Mutations in a nanobody against a CheY-like chemotaxis protein from Flavobacterium, round by round

The target is a CheY-like chemotaxis protein from Flavobacterium, and the sequence shown may be one domain of it.

Target: MLYRNILLIDDDREDAELFMEAVDQLNKNILLRWESSPQTALEELRGSDKLPELIFLDYNMPRINGLELLVSLKNDARLKDIPVVMISTPSADFMKSKIGQHNILAYISKPNSFGELLSQLDSLLQP

Starting nanobody, with residues counted straight along the chain: QVQLVESGGGLVQPGRSLRLSCAASGYSNIIFAMAWYRQAPGKQRELVASINFADSTDYADSVKGRFTISRDNGKNTVYLQMNSLKPEDTAVYYCNVFLTEYWGQGTQVTVSS

Structure prediction before any mutation:
Amino acid sequence: MLYRNILLIDDDREDAELFMEAVDQLNKNILLRWESSPQTALEELRGSDKLPELIFLDYNMPRINGLELLVSLKNDARLKDIPVVMISTPSADFMKSKIGQHNILAYISKPNSFGELLSQLDSLLQP
Amino acid sequence: QVQLVESGGGLVQPGRSLRLSCAASGYSNIIFAMAWYRQAPGKQRELVASINFADSTDYADSVKGRFTISRDNGKNTVYLQMNSLKPEDTAVYYCNVFLTEYWGQGTQVTVSS
């Protein structure tokens, strides 16, 4: 799994900063962007000539939740094939009814520690 | 690091069954979309079956009704139940984290009289 250009969509600054710190510590030569607004992220993706190779998408966002954004990505001919990892606090069983029909790369329960976050990202971002 | 180990291949007669297993390890609290591919000699690798994080499945037309992909309760092992095997199913079968370069070594399935 070789991803060098990665987009994080998460409106929580503290979670995003931990995510960015974890990616930096893995030292895998990754270009990570953070977008705190799902609407802005979608607009930029639709207008951009350069697309990310992987999107990390938080489910729990207040105005446009991760499901709505995922559906928008999958309905766009240019964007639908970008691998998506969904990150959420609810269990996988809870999320099955919400997003189970969509093809995503992986589903991650939000980690309980920075060490778990590092381990999850190391698994997903291994060269 | 994700590690994938396939097993369960072998030589069988047409009409018989095999069950392939893919043991996936090296991660926690991640549920991957997983797939089985196959590659016959001189052919391109082709998707056989996939299962998403919610256990929704999809199949190649050539195997529908004969093959079943499933995942165990612990979500660490993915299976391919292959019924009514035909000589055309002869291939190396690979387990894969869907849409990635994570591959196992493969397991040979040979269907021959």

Nobody made or tested any of these binders: the structures and the effects on binding are all computed predictions.

The first round put I30L, I31V and F53H into the starting design, which was the reference. Per the model, the three mutations together probably impair recognition of the target badly, so the reference stayed put. In CDR1, the binder's Ile30 had packed against the target's Ile108 and Gln120, while Ile31 paired backbone to backbone with Tyr107. In CDR2, Phe53 sat among Met95, Lys96, Ile99, Gly100, Ile104 and Tyr107. The model gave no trustworthy placement for the new version, so its contacts can't be read. Histidine is more polar than phenylalanine, which may have suited that mostly greasy pocket poorly.

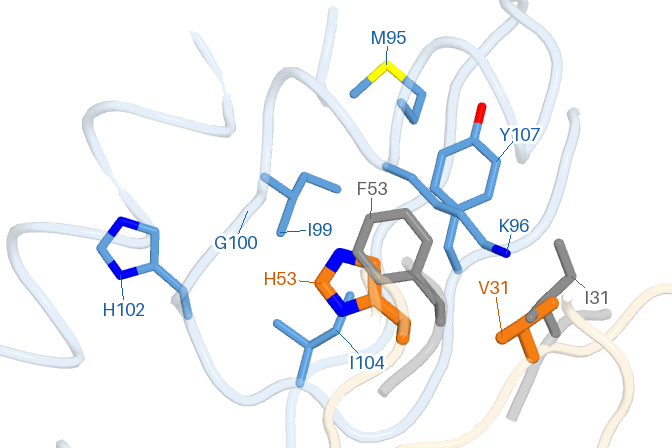
F53H and I31V, with the old side chains in gray, the new ones in orange, and the target's residues, including Met95, Ile99, Ile104 and Tyr107, in blue. Each close-up shows one of several predicted models, with close polar atoms joined by dashes; the discussion ignores those that don't recur across predictions.

Next came N29D, I31V and F32L, all in CDR1. If you make these three in this binder, binding to the target is predicted to go down, so the reference was kept. Asn29 had paired backbone to backbone with the target's Ser109 and hydrogen-bonded to Glu116. Phe32 had packed against Ala106 and Leu124. The modelled pose was again too uncertain to show what replaced those contacts. One plausible problem is that Asp29 puts a negative charge near the acidic Glu116.

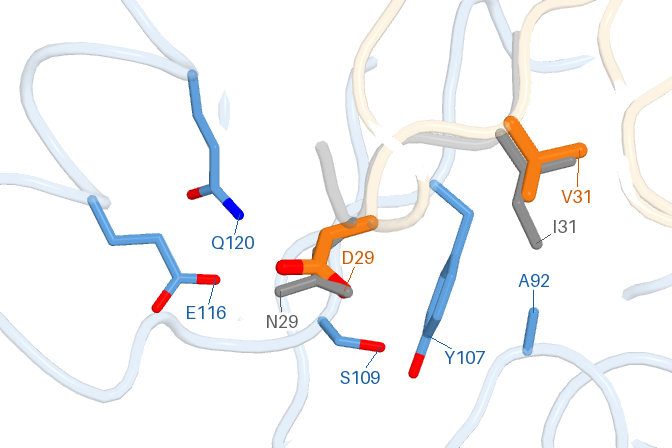
N29D and I31V, drawn with the target's Tyr107, Ser109, Glu116 and Gln120.

The following round combined N29R in CDR1 with N52S and F53Y in CDR2. Predicted affinity for the target after N29R, N52S and F53Y: strongly reduced. The reference didn't change. Besides the Asn29 and Phe53 contacts already described, this touched Asn52, whose side chain hydrogen-bonded to the backbone of the target's Gly100. No dependable pose came out, so the individual effects can't be separated. Tyrosine does add a polar hydroxyl to phenylalanine's ring, a possible cost in the pocket around residue 53.

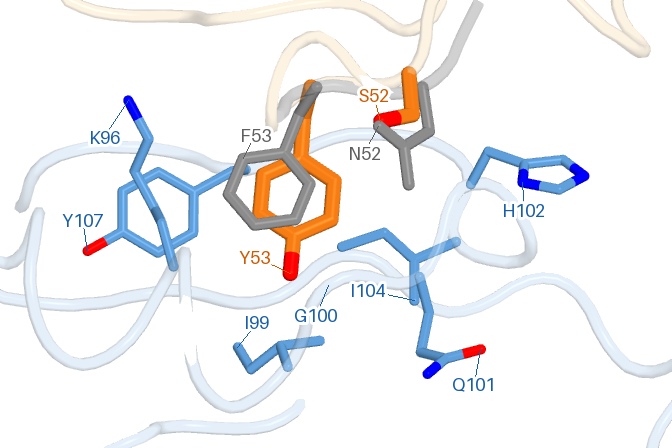
F53Y and N52S, drawn with the target's Lys96, Ile99, Gly100, Ile104 and Tyr107.

F53Y then came back, this time with Y27Q in CDR1. Per the model, the pair probably impairs recognition of the target by a wide margin, and the reference held. Tyr27 had made only marginal contact with the target's Ser123, whereas Phe53 was buried among several target side chains. That makes F53Y the likelier source of the loss, though neither mutation was tried alone and the new pose was unreliable.

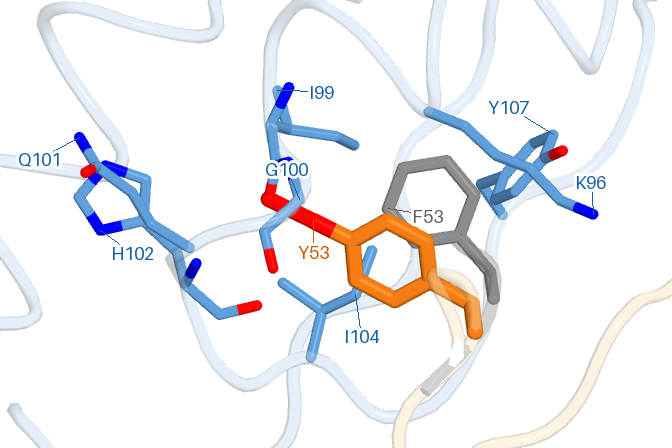
F53Y, drawn with the target's Lys96, Ile99, Gly100, Ile104 and Tyr107.

Another CDR1 round paired G26L with I30T. If you make both in this binder, binding to the target is predicted to go down a lot, so the reference was unchanged. Gly26 had offered its backbone for a hydrogen bond to the target's Ser123, and Ile30 had packed against Ile108 and Gln120. The model couldn't place the altered interface with confidence. Threonine is smaller and more polar than isoleucine, so weaker packing at 30 may be part of it.

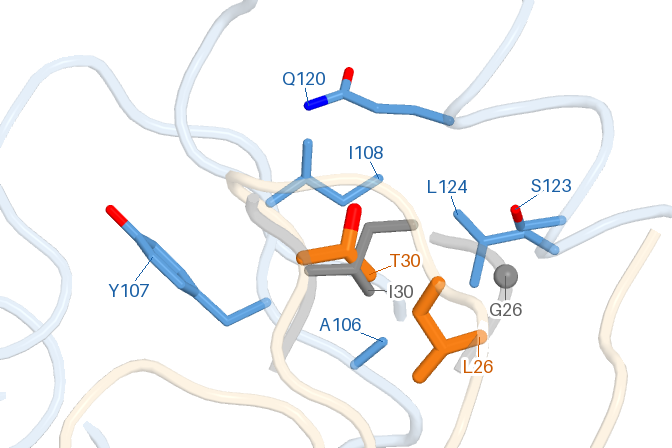
I30T and G26L, drawn with the target's Ile108, Gln120, Ser123 and Leu124.

S28G and F32M in CDR1 were then joined by F53L in CDR2. Predicted affinity for the target after S28G, F32M and F53L: heavily reduced. The same reference went forward. Ser28 had only grazed the target's Glu116 and Gln120, but Phe32 and Phe53 both had real packing contacts. Where they ended up is unclear from the model. Leucine and methionine are still hydrophobic, so a missing aromatic ring is one possible explanation.

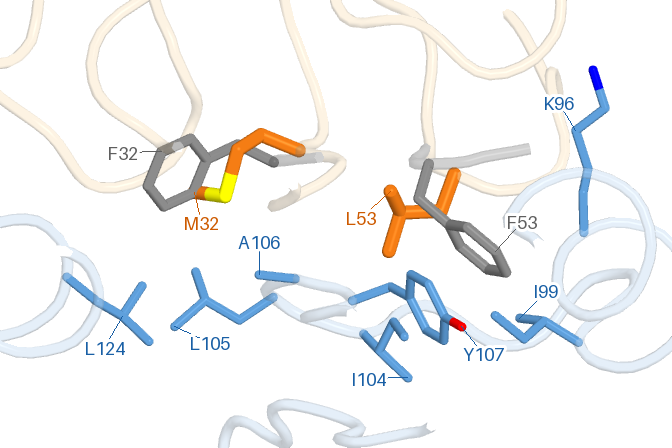
F53L and F32M, drawn with the target's Lys96, Ile99, Ile104, Ala106, Tyr107 and Leu124.

A single CDR3 mutation followed, E101D. Per the model, it probably leaves recognition of the target about intact, and the reference was kept. Glu101 had been at the edge of the target's Met1, and Asp101 packed against that residue instead. The charge stayed the same, and the extra contact apparently counted for little.

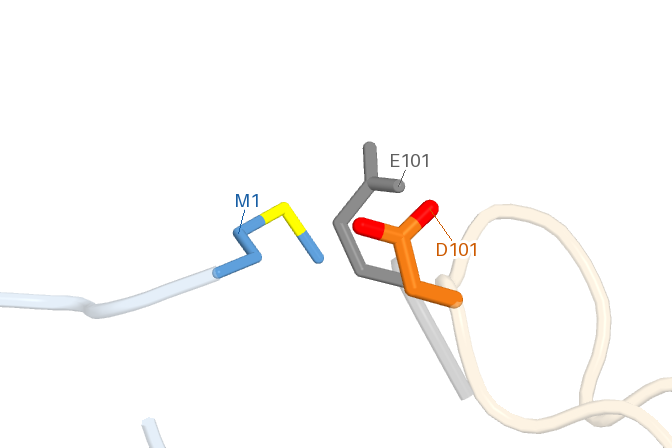
E101D, drawn with the target's Met1.

N52Y was also tried by itself, in CDR2. If you make it in this binder, binding to the target is predicted to go up by a large step, and this version became the new reference. Asn52 gave up its hydrogen bond to the backbone of the target's Gly100, and Tyr52 packed against Asn103. Nearby, Phe53 added Ala92 to its contacts and Ser56 gained a hydrogen bond to Asn103. In CDR3, Leu99 now packed against Leu105, while Gly26 lost its bond to Ser123. Tyrosine's larger aromatic surface probably helped cover this loop of the target.

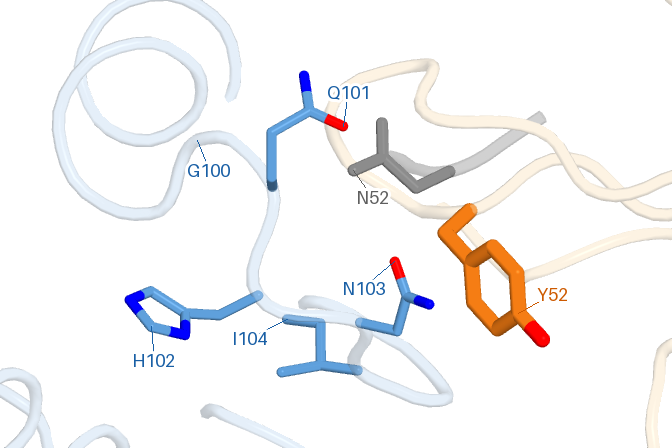
N52Y, drawn with the target's Gly100, Gln101, His102, Asn103 and Ile104.

On that new reference, L99I changed one CDR3 residue. Predicted affinity for the target after L99I: reduced, so the mutation was dropped. Leu99 had made a backbone hydrogen bond to the target's Tyr3 and packed against Leu105. Ile99 packed against Tyr3, Leu105 and Leu124 but lost the backbone bond. Tyr102 also lost its bond to the backbone of Ser123. More greasy contact evidently didn't make up for the changes, perhaps because isoleucine's branch near the backbone disturbed the loop.

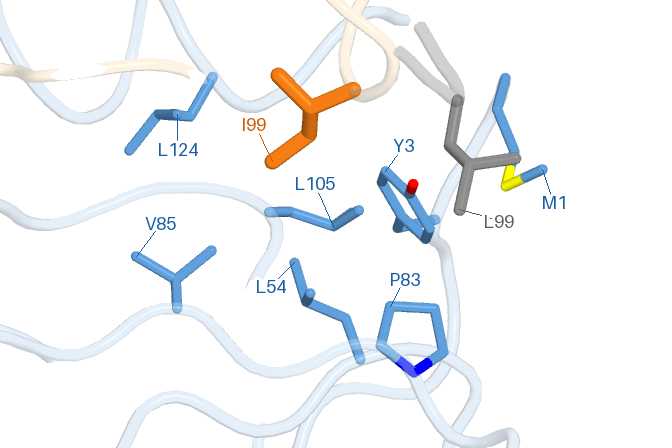
L99I, drawn with the target's Tyr3, Pro83, Leu105 and Leu124.

The next combination was Y52N and S56N in CDR2 with L99G in CDR3. Per the model, these three probably impair recognition of the target, and the reference stayed as it was. Tyr52 stopped packing against the target's Asn103, and Ser56 gave up its bond to that residue. Both new asparagines hydrogen-bonded to the backbone of Gly100 instead. Gly99 lost the backbone bond to Tyr3 and the packing against Leu105. Losing the aromatic ring at 52 is a likely contributor, since gaining it had helped, but this round doesn't isolate it.

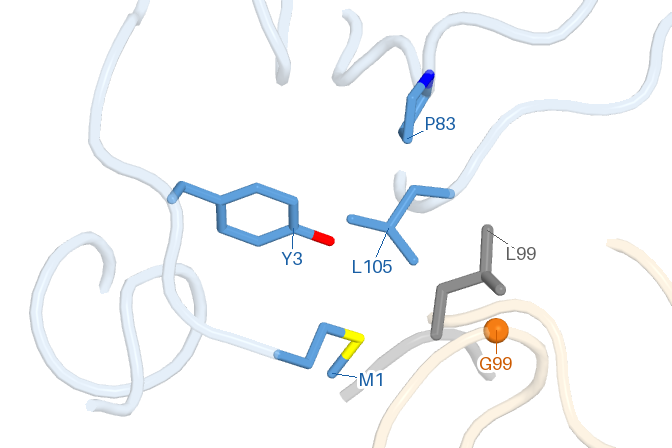
L99G, drawn with the target's Met1, Tyr3, Pro83 and Leu105.

F98L and E101S then went into CDR3 together. If you make both in this binder, binding to the target is predicted to go up, and the pair was carried forward as the new reference. The contacts don't say why. Residue 98 was only marginally near the target's Leu105 before and after, and Ser101 had no lasting contact where Glu101 had brushed Met1. Phe32 even lost its packing against Ala106.

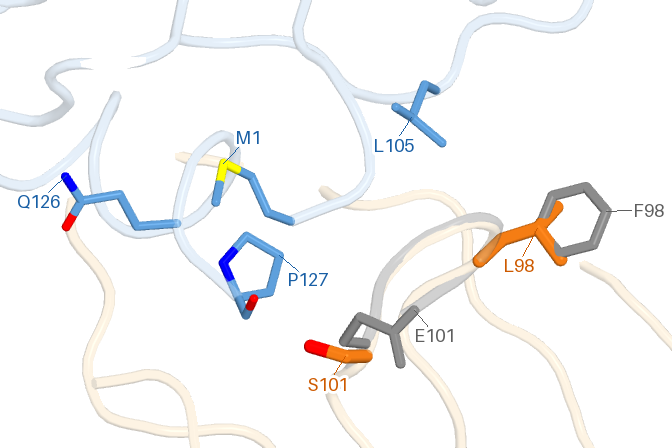
E101S and F98L, drawn with the target's Met1, Leu105, Gln126 and Pro127.

CDR3 changed again with L99G, S101N and Y102T. Predicted affinity for the target after L99G, S101N and Y102T: improved, giving another new reference. This time Gly99 kept the backbone bond to the target's Tyr3, while losing Leu99's packing against Pro83 and Leu105. Asn101 came only marginally close to Leu2 and Pro127. Thr102 gave up Tyr102's bond to the backbone of Ser123 and most of its contact there. In exchange, Phe32 packed against Ser123 and Thr100 against Leu124. Smaller side chains may have let these neighbors settle in, but the three effects can't be separated.

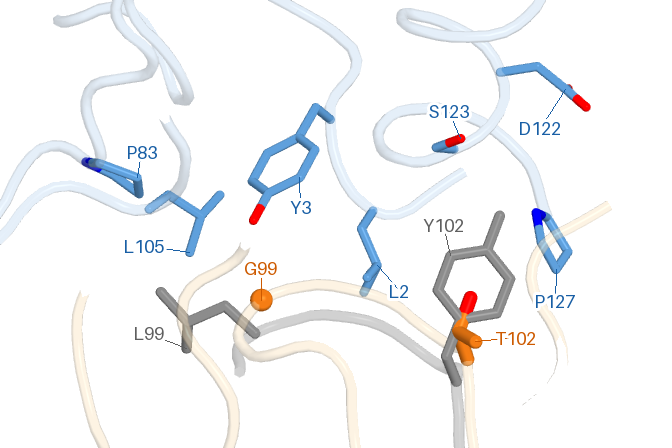
L99G and Y102T, drawn with the target's Tyr3, Pro83, Leu105, Asp122 and Ser123.

I30Y was a single mutation in CDR1. Per the model, it probably impairs recognition of the target severely, so it was not kept. Tyr30 still packed against the target's Ile108 and Gln120, just as Ile30 had. The damage showed up next door: Val2 lost Ser123, and Phe32 lost both Ser123 and Leu124. Tyrosine's extra bulk probably pushed those neighbors away.

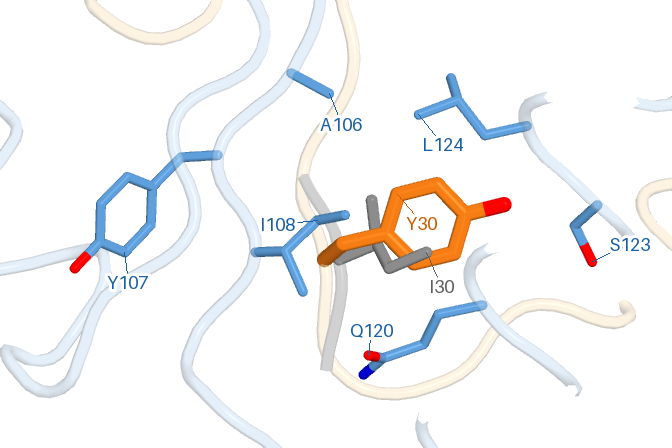
I30Y, drawn with the target's Ile108, Gln120, Ser123 and Leu124.

S28N in CDR1 and G99Y in CDR3 were tried together. If you make both in this binder, binding to the target is predicted to go down sharply, and the reference held. Asn28 kept all of Ser28's contacts with the target's Glu116 and Gln120. Tyr99 kept the backbone bond to Tyr3 and even packed against Leu105. The only listed loss was Thr100 against Leu124, which seems too little to explain so large a drop.

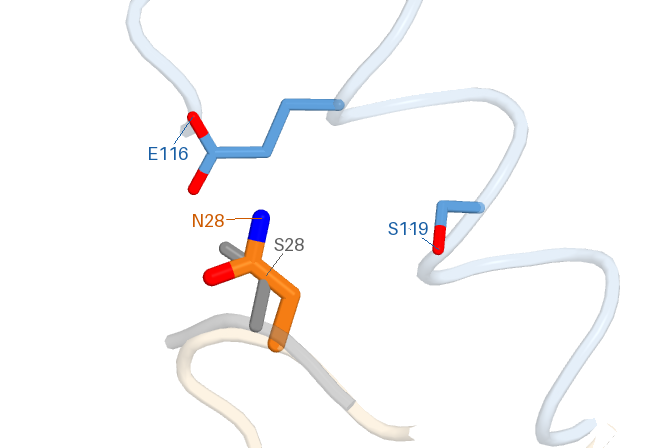
S28N, drawn with the target's Glu116 and Ser119.

S56T was a small, lone change in CDR2. Predicted affinity for the target after S56T: essentially unchanged, so the reference was retained. Thr56 kept the hydrogen bond to the target's Asn103 and added packing against Gln101. Serine and threonine both carry a hydroxyl, which fits the similar result.

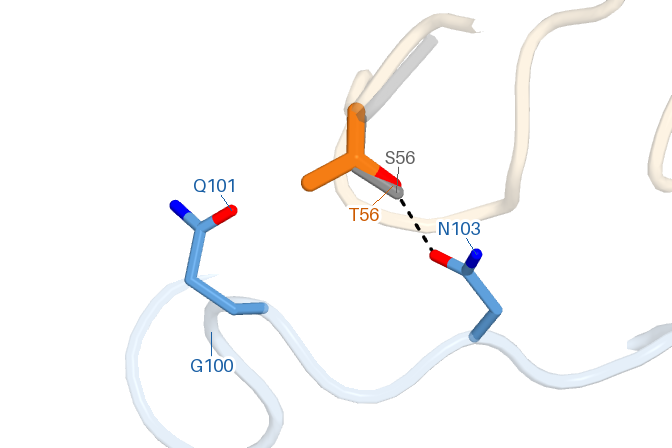
S56T, drawn with the target's Gly100, Gln101 and Asn103.

A33V in CDR1 was combined with L98Y and G99F in CDR3. Per the model, the trio probably impairs recognition of the target drastically, and the reference did not move. Val33 kept Ala33's backbone pairing and packing with the target's Leu105. Tyr98 lost Leu98's contact with Leu105, while Phe99 packed there but lost the backbone bond to Tyr3. Phe32 also let go of Ser123, and Thr100 moved from Leu124 to Gln126. Two bulky aromatics in CDR3 may have disrupted the loop, though the round can't assign blame.

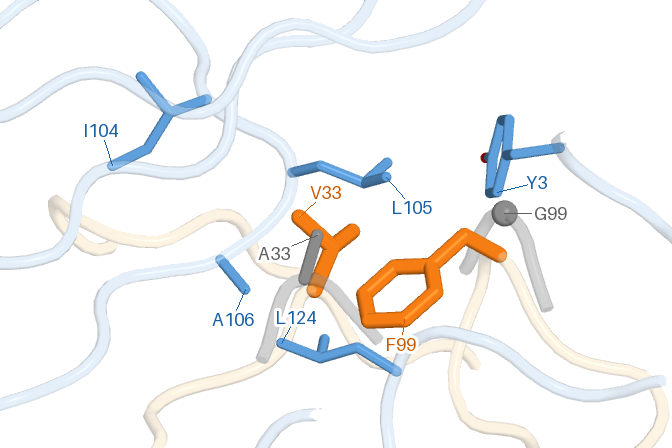
G99F and A33V, drawn with the target's Tyr3, Ile104, Leu105 and Leu124.

The best design overall is therefore the reference set by L99G, S101N and Y102T. It differs from the start by N52Y, F98L, L99G, E101N and Y102T, and its predicted binding is far better.

Final nanobody: QVQLVESGGGLVQPGRSLRLSCAASGYSNIIFAMAWYRQAPGKQRELVASIYFADSTDYADSVKGRFTISRDNGKNTVYLQMNSLKPEDTAVYYCNVLGTNTWGQGTQVTVSS

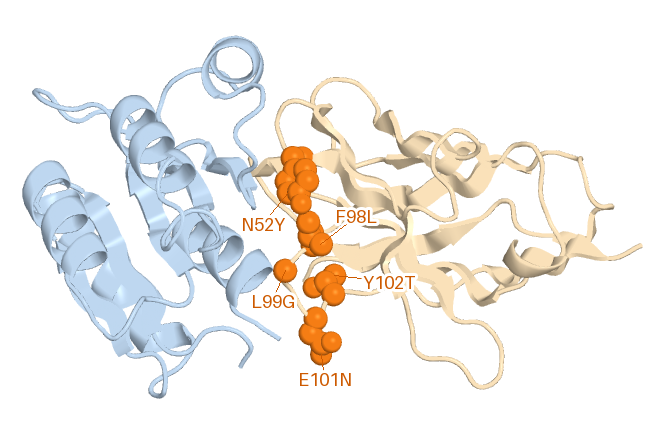
The whole final complex, with the target in pale blue, the binder in pale orange, and the side chains that differ from the start as orange spheres.

So what does this target want, going by the predictions? In CDR2, they favor an aromatic tyrosine at 52 beside the target's Asn103, the best-supported single gain here. They also favor keeping Phe53 in the pocket formed by Ala92, Met95, Lys96, Ile99, Ile104 and Tyr107. Histidine, tyrosine and leucine at 53 all appeared in poor combinations, though never alone. A small hydroxyl side chain at 56 suits Asn103, and serine and threonine did equally well. Asp55 forms a salt bridge with Lys96, so an acid makes sense there, although it was never varied.

In CDR1, Asn29, Ile31 and Ala33 pair through their backbones with Ser109, Tyr107 and Leu105. Keep Ile30 as a compact greasy residue: tyrosine hurt on its own, and leucine and threonine sat in losing combinations. Phe32 is worth keeping too, with the same caution about combined mutations. Acidic side chains near Glu116 look risky.

CDR3 seems to want less bulk. Glycine at 99 worked when its backbone bond to Tyr3 survived, alongside asparagine at 101 and threonine at 102. Isoleucine at 99 hurt alone, and tyrosine and phenylalanine there came with large losses in mixed rounds. Leucine at 98 came in with a winning pair, while 101 tolerated swapping one acid for the other. Above all, don't judge a mutation by its own contacts alone: I30Y kept every one of its own, yet its neighbors lost theirs.